Designing a nanobody against a WYL domain-containing protein

The starting design was a 124-residue nanobody that rested on its target, a WYL domain-containing protein, through its third complementarity-determining loop, CDR3. Every structure and binding effect described here was computed, not measured.

Target sequence: MYQKFVQAINQKKLVLLKFDSYEKGVISRTCVPFDFGPSRKYKDGQDRYHFYDLDSPSSNHNLSILPSQIIDIKILDKSFEPKNYVTWNPIRWFLKRDWGAYS

Starting nanobody: EVQLVESGGGLVQPGGSLRLSCAASGRISDIFGMGWYRQAPGKGRELVAGILVSDGSTGYADSVKGRFTISRDNAKNTLYLQMNSLRPEDTAVYYCAFKDIPSKAFREELFDYWGQGTLVTVSS

A model of the two together, with the target as the first chain:
């Protein structure tokens, strides 16, 4: 799971994320893989997988998922450009990557 | 490999109607979503309407909602855009686009297959 996530970050590939949503049950979302580490939203100190959720029904595309919620991560044969999804500054990643100006 | 050919564009008066067609050929079995985009002179390309293959669900730009209808004919591999109550601001080149990525989103960057476009002019 973790190795596929890191691979997708390094290759700049979209992923198909299947997970157990507390509110919606088992669902799948097409995502940009962002990071792995603690969440600012959840104050429990636990590491989460962070994604940009392309399929979000709302304007909030941030998706932060506990490892225990993830059923599967499939790397898709479709690249993304970080500039289209990383819109904030400064950028602070837990996982190092070579995304050029968006590293 | 997918080839897309648009037709049905032309000159129409405000309040009129047009029906655009997009004939698809090639390897279409992997297509997940289809859409119509338009580009007015001096502007960026914008989504008009999209439809998902899996469940037929649709999305529309707010500016065309209630006036335009996207539909498809699976047997003929044809995508349609029915445009009613046309306005001068609908003047643009209209593009058919297909994607094979299993996303519900109609983001332009997810579409890899594009037609050459058909011009719609709405003029009094």
């Amino acid at each position: 799971m973790y190795q596929k996530f890191v691979q997708a970050i390094n290759q700049k590939k979209l992923v198909l994320l299947k997970f157990d949503s507390y509110e919606k049950g088992v669902i799948s979302r097409t995502c940009v893989p962002f990071d792995f580490g603690p969440s600012r939203k959840y104050k429990d100190g636990q590491d989460r997988y962070h994604f940009y959720d392309l399929d979000s029904p709302s304007s909030n595309h941030n998706l932060s998922i506990l490892p225990s919620q993830i059923i599967d991560i499939k790397i898709l044969d479709k690249s993304f450009e970080p500039k289209n999804y990383v819109t904030w500054n400064p950028i602070r990643w837990f996982l190092k990557r070579d995304w050029g100006a968006y590293s | 490999e997918v080839q897309l050919v648009e037709s049905g564009g032309g000159l129409v008066q405000p309040g009129g109607s047009l029906r655009l067609s997009c004939a698809a050929s090639g390897r279409i079995s992997d297509i997940f979503g289809m859409g119509w985009y338009r580009q007015a002179p001096g502007k960026g390309r914008e989504l008009v309407a999209g439809i998902l293959v899996s469940d037929g669900s649709t999305g529309y730009a707010d500016s065309v909602k209630g006036r335009f209808t996207i539909s498809r004919d699976n047997a003929k591999n044809t995508l349609y855009l029915q445009m009613n109550s046309l306005r001068p601001e609908d003047t643009a080149v209209y593009y058919c686009a297909f994607k094979d990525i299993p996303s519900k989103a109609f983001r332009e960057e997810l579409f890899d297959y594009w037609g050459q476009g058909t011009l719609v002019t709405v003029s009094s």

Numbering runs sequentially along each chain, not by an antibody scheme. The target's side of the site comprised T30 and Y52 on strands, N84 and Y85 in helices, and L14, L54, D55, L76 and K78 in loops.

The nanobody's I101 lay against K78, while P102 leaned on L76 and hydrogen-bonded to T30 through its backbone. S103 touched T30 and, like the backbone of K104, hydrogen-bonded to D55. R107 bonded to Y52 and rested on L54. E109 bonded to Y85 and, through its backbone, to K78, which also formed a salt bridge with D112.

Each candidate was compared with the best design so far, called the reference. All swaps were in the nanobody, in CDR3 unless noted, and came in pairs, so neither partner alone can take the credit or blame.

The first candidate, I101Y with K104R, ranked far lower than the start. I101 had lain against the target's K78 and K104 against its D55, but now no reliable binding pose emerged. Tyrosine and arginine are both bulkier than what they replaced, so crowding is a plausible cause.

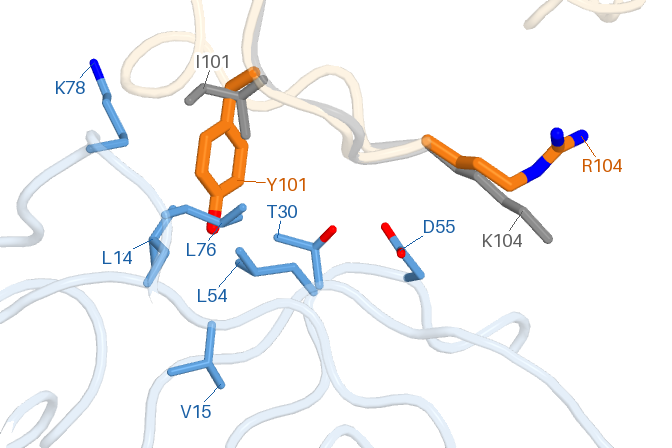
I101Y and K104R overlaid on the earlier pose, with old side chains gray, new ones orange and target residues, including D55 and K78, blue. Here and below, any dashes link polar atoms that lie close in one sampled model; the text counts only contacts that most of the models share.

S103F with L110R was predicted to bind far more weakly, and the model could not place it with confidence. Phenylalanine lacks the hydroxyl that suited S103 to the target's D55. Arginine put a positive charge where L110 had grazed the target's greasy L14 and L54 and its positive K78.

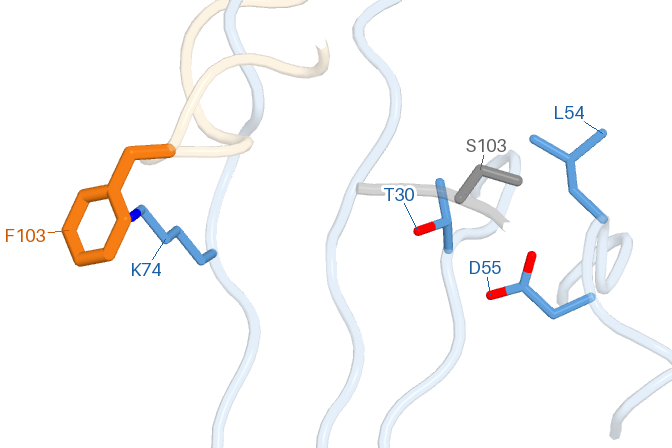
S103F overlaid on the earlier pose, near target T30, L54 and D55.

S103T with A105S ranked higher and became the reference. Threonine, which keeps a hydroxyl and adds a methyl, preserved the contact with target T30 and the hydrogen bond to D55. S105 settled against L54, which alanine had only brushed. The nanobody's unchanged R107 also gained hydrogen bonds to Y85 and the backbone of N84, and leaned on Y85, suggesting that the loop had seated better.

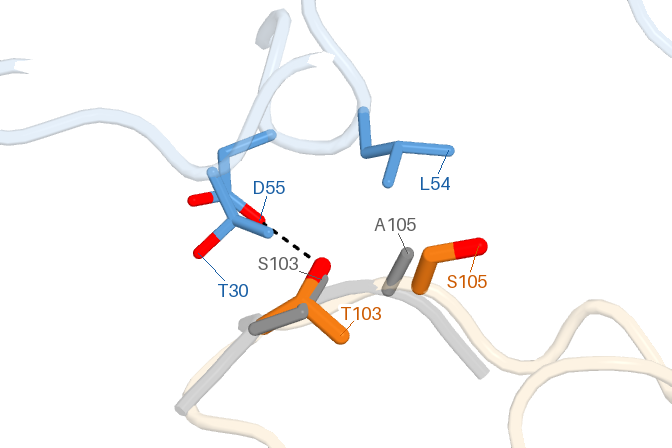
S103T and A105S with target T30, L54 and D55.

Pairing S105A with R107F gave a candidate that ranked far lower. Alanine again only skimmed the target's L54 and D55. Phenylalanine rested on L54 but gave up arginine's contacts with N84 and Y85. A hydrocarbon ring cannot donate those hydrogen bonds, and its greasy contact seems to have been poor compensation.

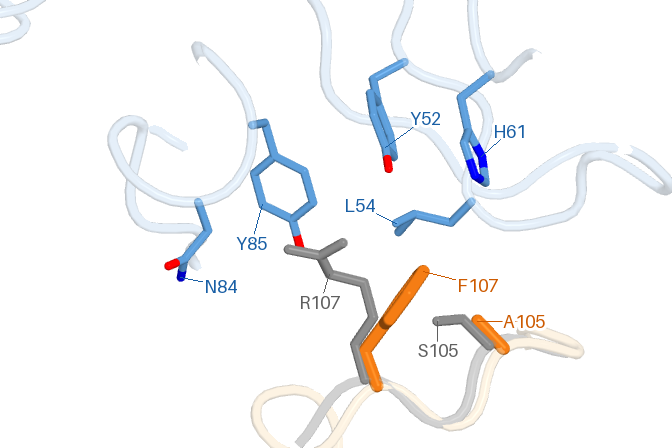
R107F and S105A with target Y52, L54, N84 and Y85.

With E109Y and L110F, predicted binding was far weaker. E109 had bonded to the target's K78 and Y85, and L110 had rested on L54. Adjacent aromatic rings may have been too much for this space, though no dependable pose remained to confirm it.

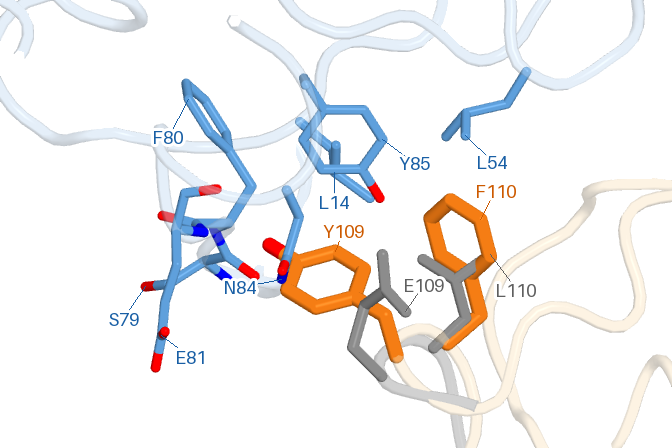
E109Y and L110F overlaid on the earlier pose, near target L14, L54, N84 and Y85.

I28T, in CDR1, with E109D was predicted to bind more tightly, and both swaps were carried forward. Position 28 made no lasting target contact before or after. D109 kept glutamate's hydrogen bonds to the target's K78 and Y85 and now also nestled against Y85. Aspartate offers the same charge on a shorter, less flexible arm, which may fit this spot more snugly.

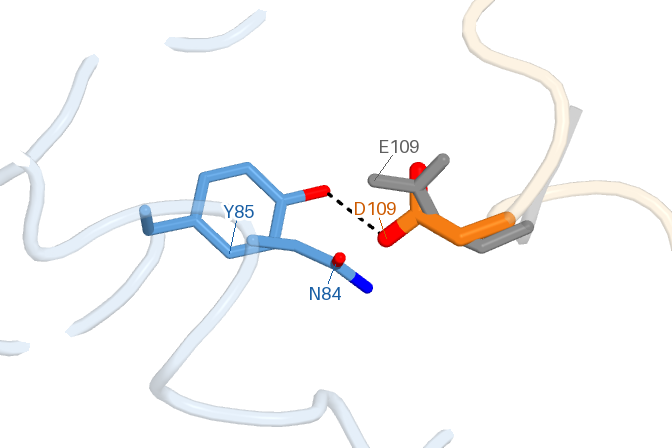
E109D with target N84 and Y85.

K104R with L110R ranked far below this new reference and had no trustworthy pose. K104 had bonded to the target's D55 through its backbone, a bond that arginine's side chain would not obviously improve. At position 110, a charged group replaced the leucine covering target L54, probably a poor match for that nonpolar surface.

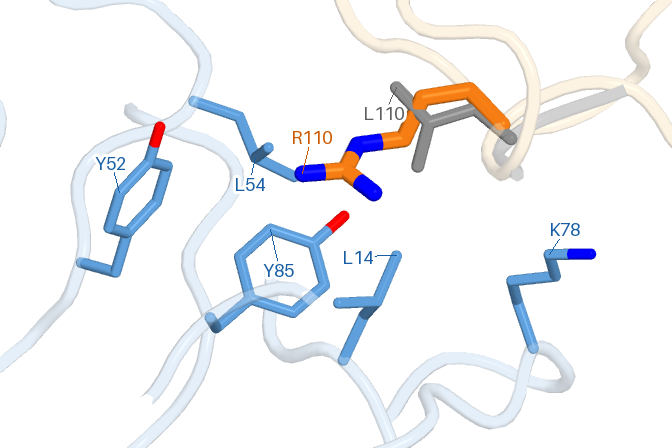
L110R overlaid on the earlier pose, near target L14, L54 and K78.

The candidate carrying P102N and S105L was predicted to bind much more weakly, with its placement uncertain. Proline had rested on the target's L76 while its backbone bonded to T30, and its ring probably braced the loop. Asparagine is more flexible and polar, while leucine needs more room beside L54 than serine did.

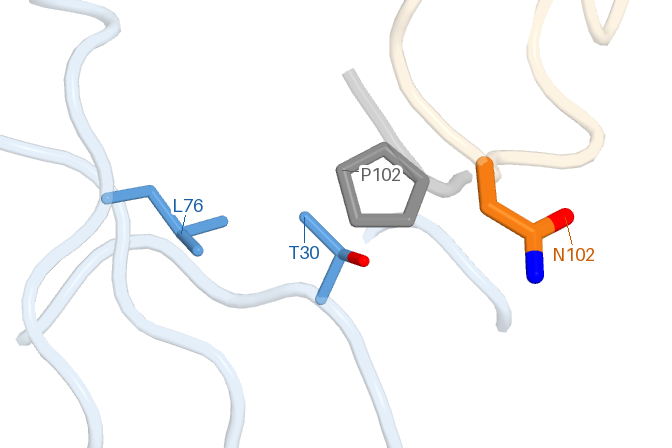
P102N with target T30 and L76.

K99F with D100R ranked higher and took over as the reference. Neither position touched the target consistently, before or after, and the nanobody's D112 lost some close contact with target K78 while keeping its salt bridge. The contacts do not explain the gain, although an effect on the loop's shape is possible.

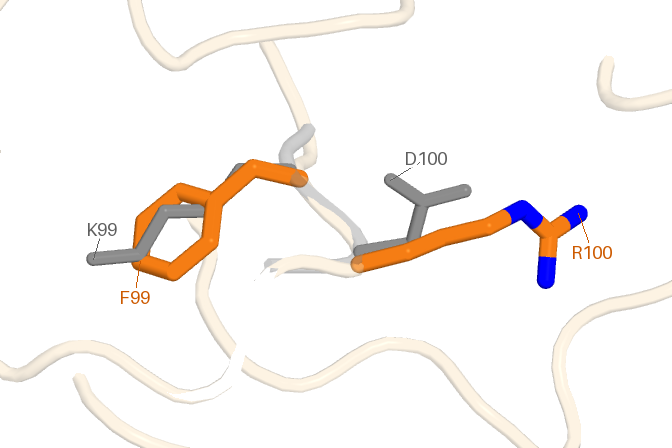
K99F and D100R, with no target residue close enough to draw.

S105G with L110I ranked much lower, and no convincing pose was found. Both original residues had lain against the target's L54. Glycine removes a side chain and loosens the backbone, while isoleucine branches closer to the backbone than leucine, so either could have spoiled that fit.

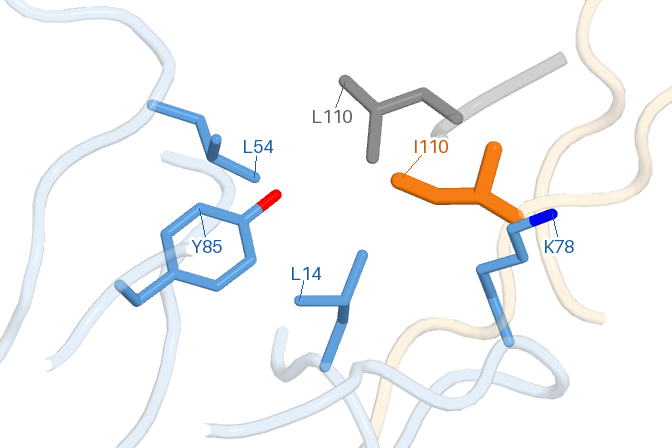
L110I overlaid on the earlier pose, near target L14, L54, K78 and Y85.

For T103V with R107I, the prediction was far weaker binding, without a settled pose. Valine resembles threonine in shape but has no hydroxyl to offer the target's D55. Isoleucine cannot reproduce arginine's hydrogen bonds to Y52, N84 and Y85. Losing these polar anchors likely explains the fall.

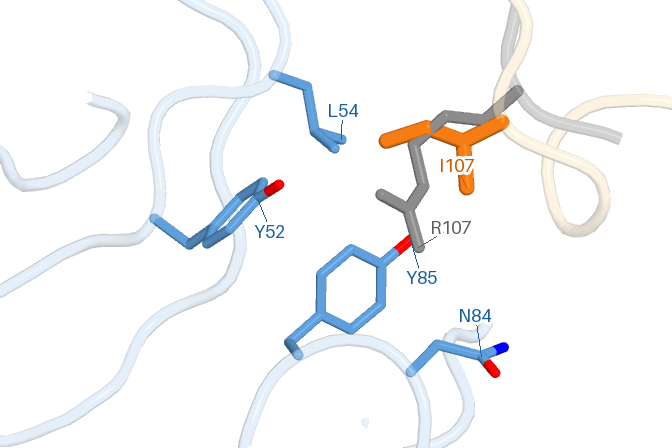
R107I with target Y52, L54, N84 and Y85.

I101L with D112E ranked lower, though not drastically. Leucine kept isoleucine's contacts with the target's L76 and K78 and also reached L14 and T30. Glutamate, however, only grazed K78, where aspartate had formed a salt bridge. The wider nonpolar contact apparently did not make up for that loss.

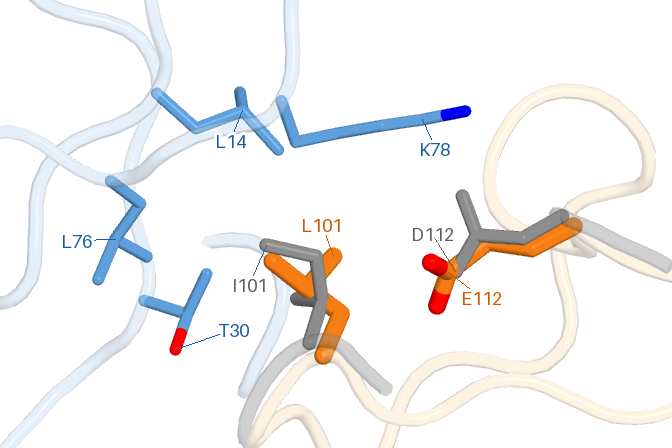
I101L and D112E with target L14, T30, L76 and K78.

Combining P102G with D112E produced a far lower ranking and no reliable pose. Glycine removed the ring that had rested on the target's L76, and glutamate lengthened the partner of K78. Since D112E had just appeared in a milder decline, the lost proline may have added to the damage.

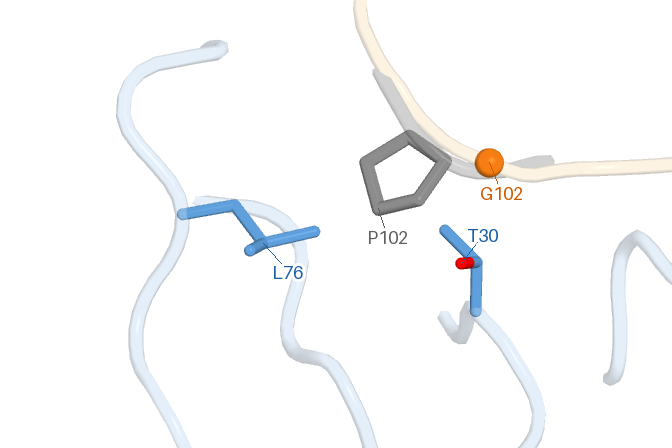
P102G overlaid on the earlier pose, near target T30 and L76.

S105V with D112G was predicted to bind far more weakly. Valine still lay against the target's L54, but glycine had no charge with which to hold K78. Elsewhere, the nanobody's T103 lost its packing against T30 and R107 its hydrogen bond to Y52, suggesting a disturbance along the loop.

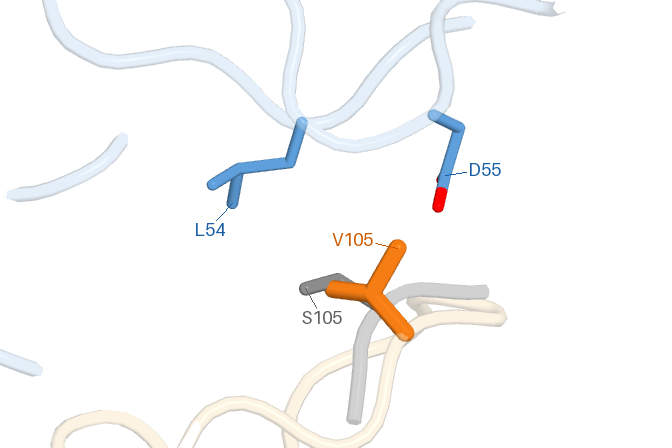
S105V with target L54 and D55.

S105R with F111L ranked far lower and could not be positioned with any certainty. Arginine is much larger than the serine that had fitted against the target's L54. F111 had only brushed K78, so any cost of shrinking it may have come through the loop's own packing.

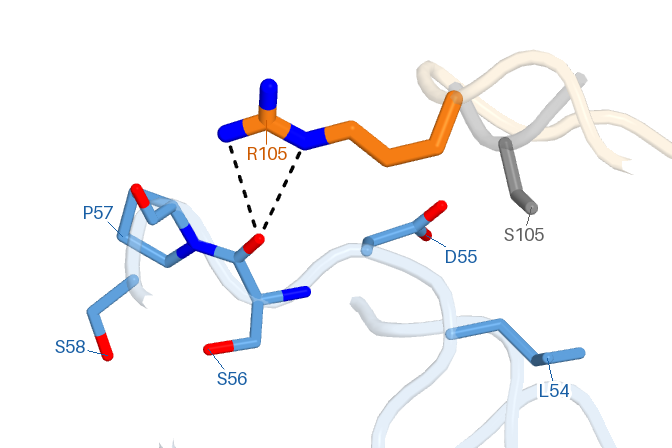
S105R with target L54, D55, S56, P57 and S58.

Much weaker binding was predicted for D109L with D112G, which also lacked a credible pose. D109 had bonded to the target's Y85 and K78, and D112 had paired with the charge of K78. Removing both acids probably left that lysine and the tyrosine hydroxyl without suitable partners.

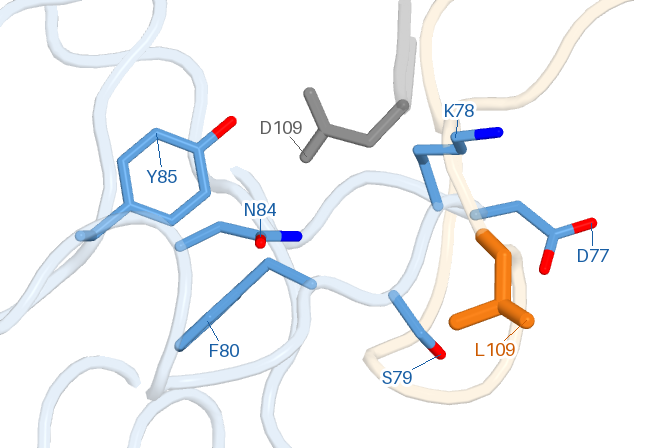
D109L overlaid on the earlier pose, near target K78, N84 and Y85.

S105P with R107V ranked far below the reference, its binding mode unresolved. Proline restricted the backbone where serine had met the target's L54. Valine, short and nonpolar, could not replace arginine's bonds to Y52, N84 and Y85.

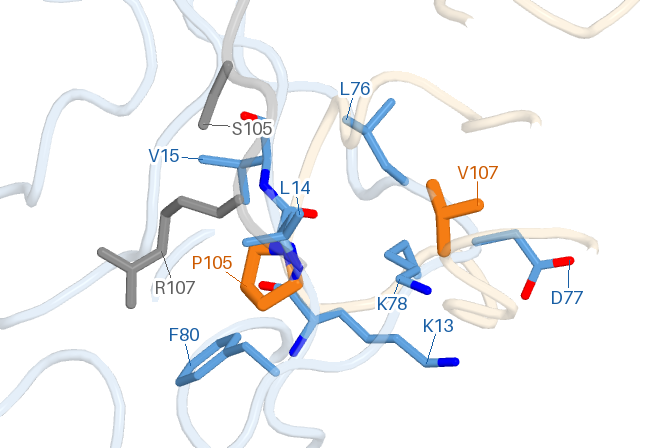
R107V and S105P overlaid on the earlier pose, near target K13, L14, L76 and K78.

I101L with P102D was predicted to bind much more weakly. The pose shifted, leaving L101 only skimming the target's L14, T30, L76 and K78. D102 kept the backbone bond to T30 but lost proline's contact with L76, and the nanobody's D109 lost its backbone bond to K78. Leucine had packed well when proline was its neighbour, which suggests that the ring helped to position it.

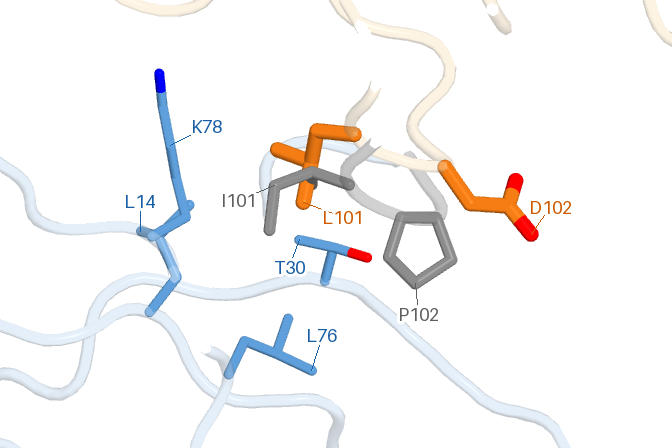
I101L and P102D with target L14, T30, L76 and K78.

S105A with D109P ranked far lower and gave no dependable pose. Alanine trimmed the side chain touching the target's L54. Proline has neither an acidic group for Y85 nor a backbone NH, so it may also have disrupted the backbone bond to K78.

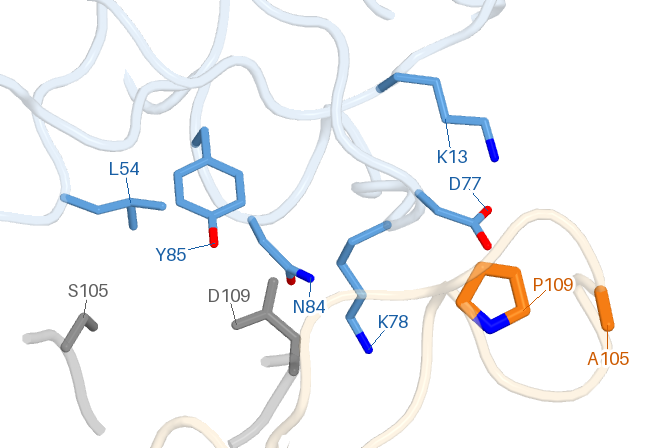
D109P and S105A overlaid on the earlier pose, near target L54, K78, N84 and Y85.

The best design overall carried I28T, K99F, D100R, S103T, A105S and E109D. It ranked far higher than the start, and its interface was predicted with confidence.

Final nanobody: EVQLVESGGGLVQPGGSLRLSCAASGRTSDIFGMGWYRQAPGKGRELVAGILVSDGSTGYADSVKGRFTISRDNAKNTLYLQMNSLRPEDTAVYYCAFFRIPTKSFREDLFDYWGQGTLVTVSS

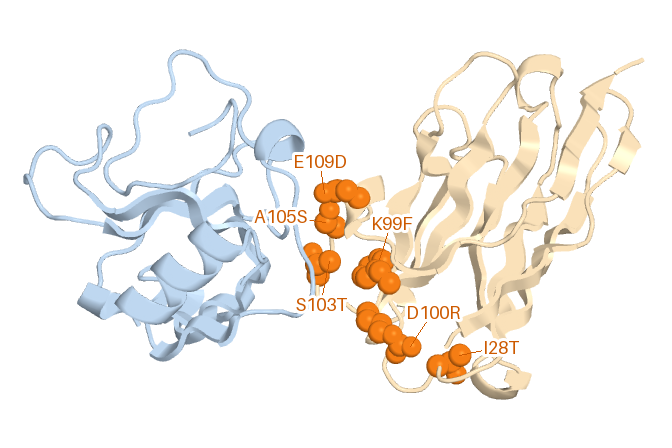
The final complex, with the target pale blue, the nanobody pale orange and side chains that differ from the start as orange spheres.

For this target, the predictions favor a CDR3 that combines well-placed polar groups with modest nonpolar contacts. They favor threonine at 103 for the target's T30 and D55, arginine at 107 for Y52, N84 and Y85, and short acids at 109 and 112 for Y85 and K78. Around these, they favor I101 and a rigid P102 against L76, K104 with its backbone bonded to D55, and a small serine at 105 and leucine at 110 against L54. T28, F99 and R100 came with gains but had no evident role in target contact. Bearing in mind that swaps were only tested in pairs, the predictions argue against adding bulk or positive charge beside L54, replacing the proline at 102, lengthening or removing the acid at 112, and trading hydrogen-bonding side chains for greasy ones.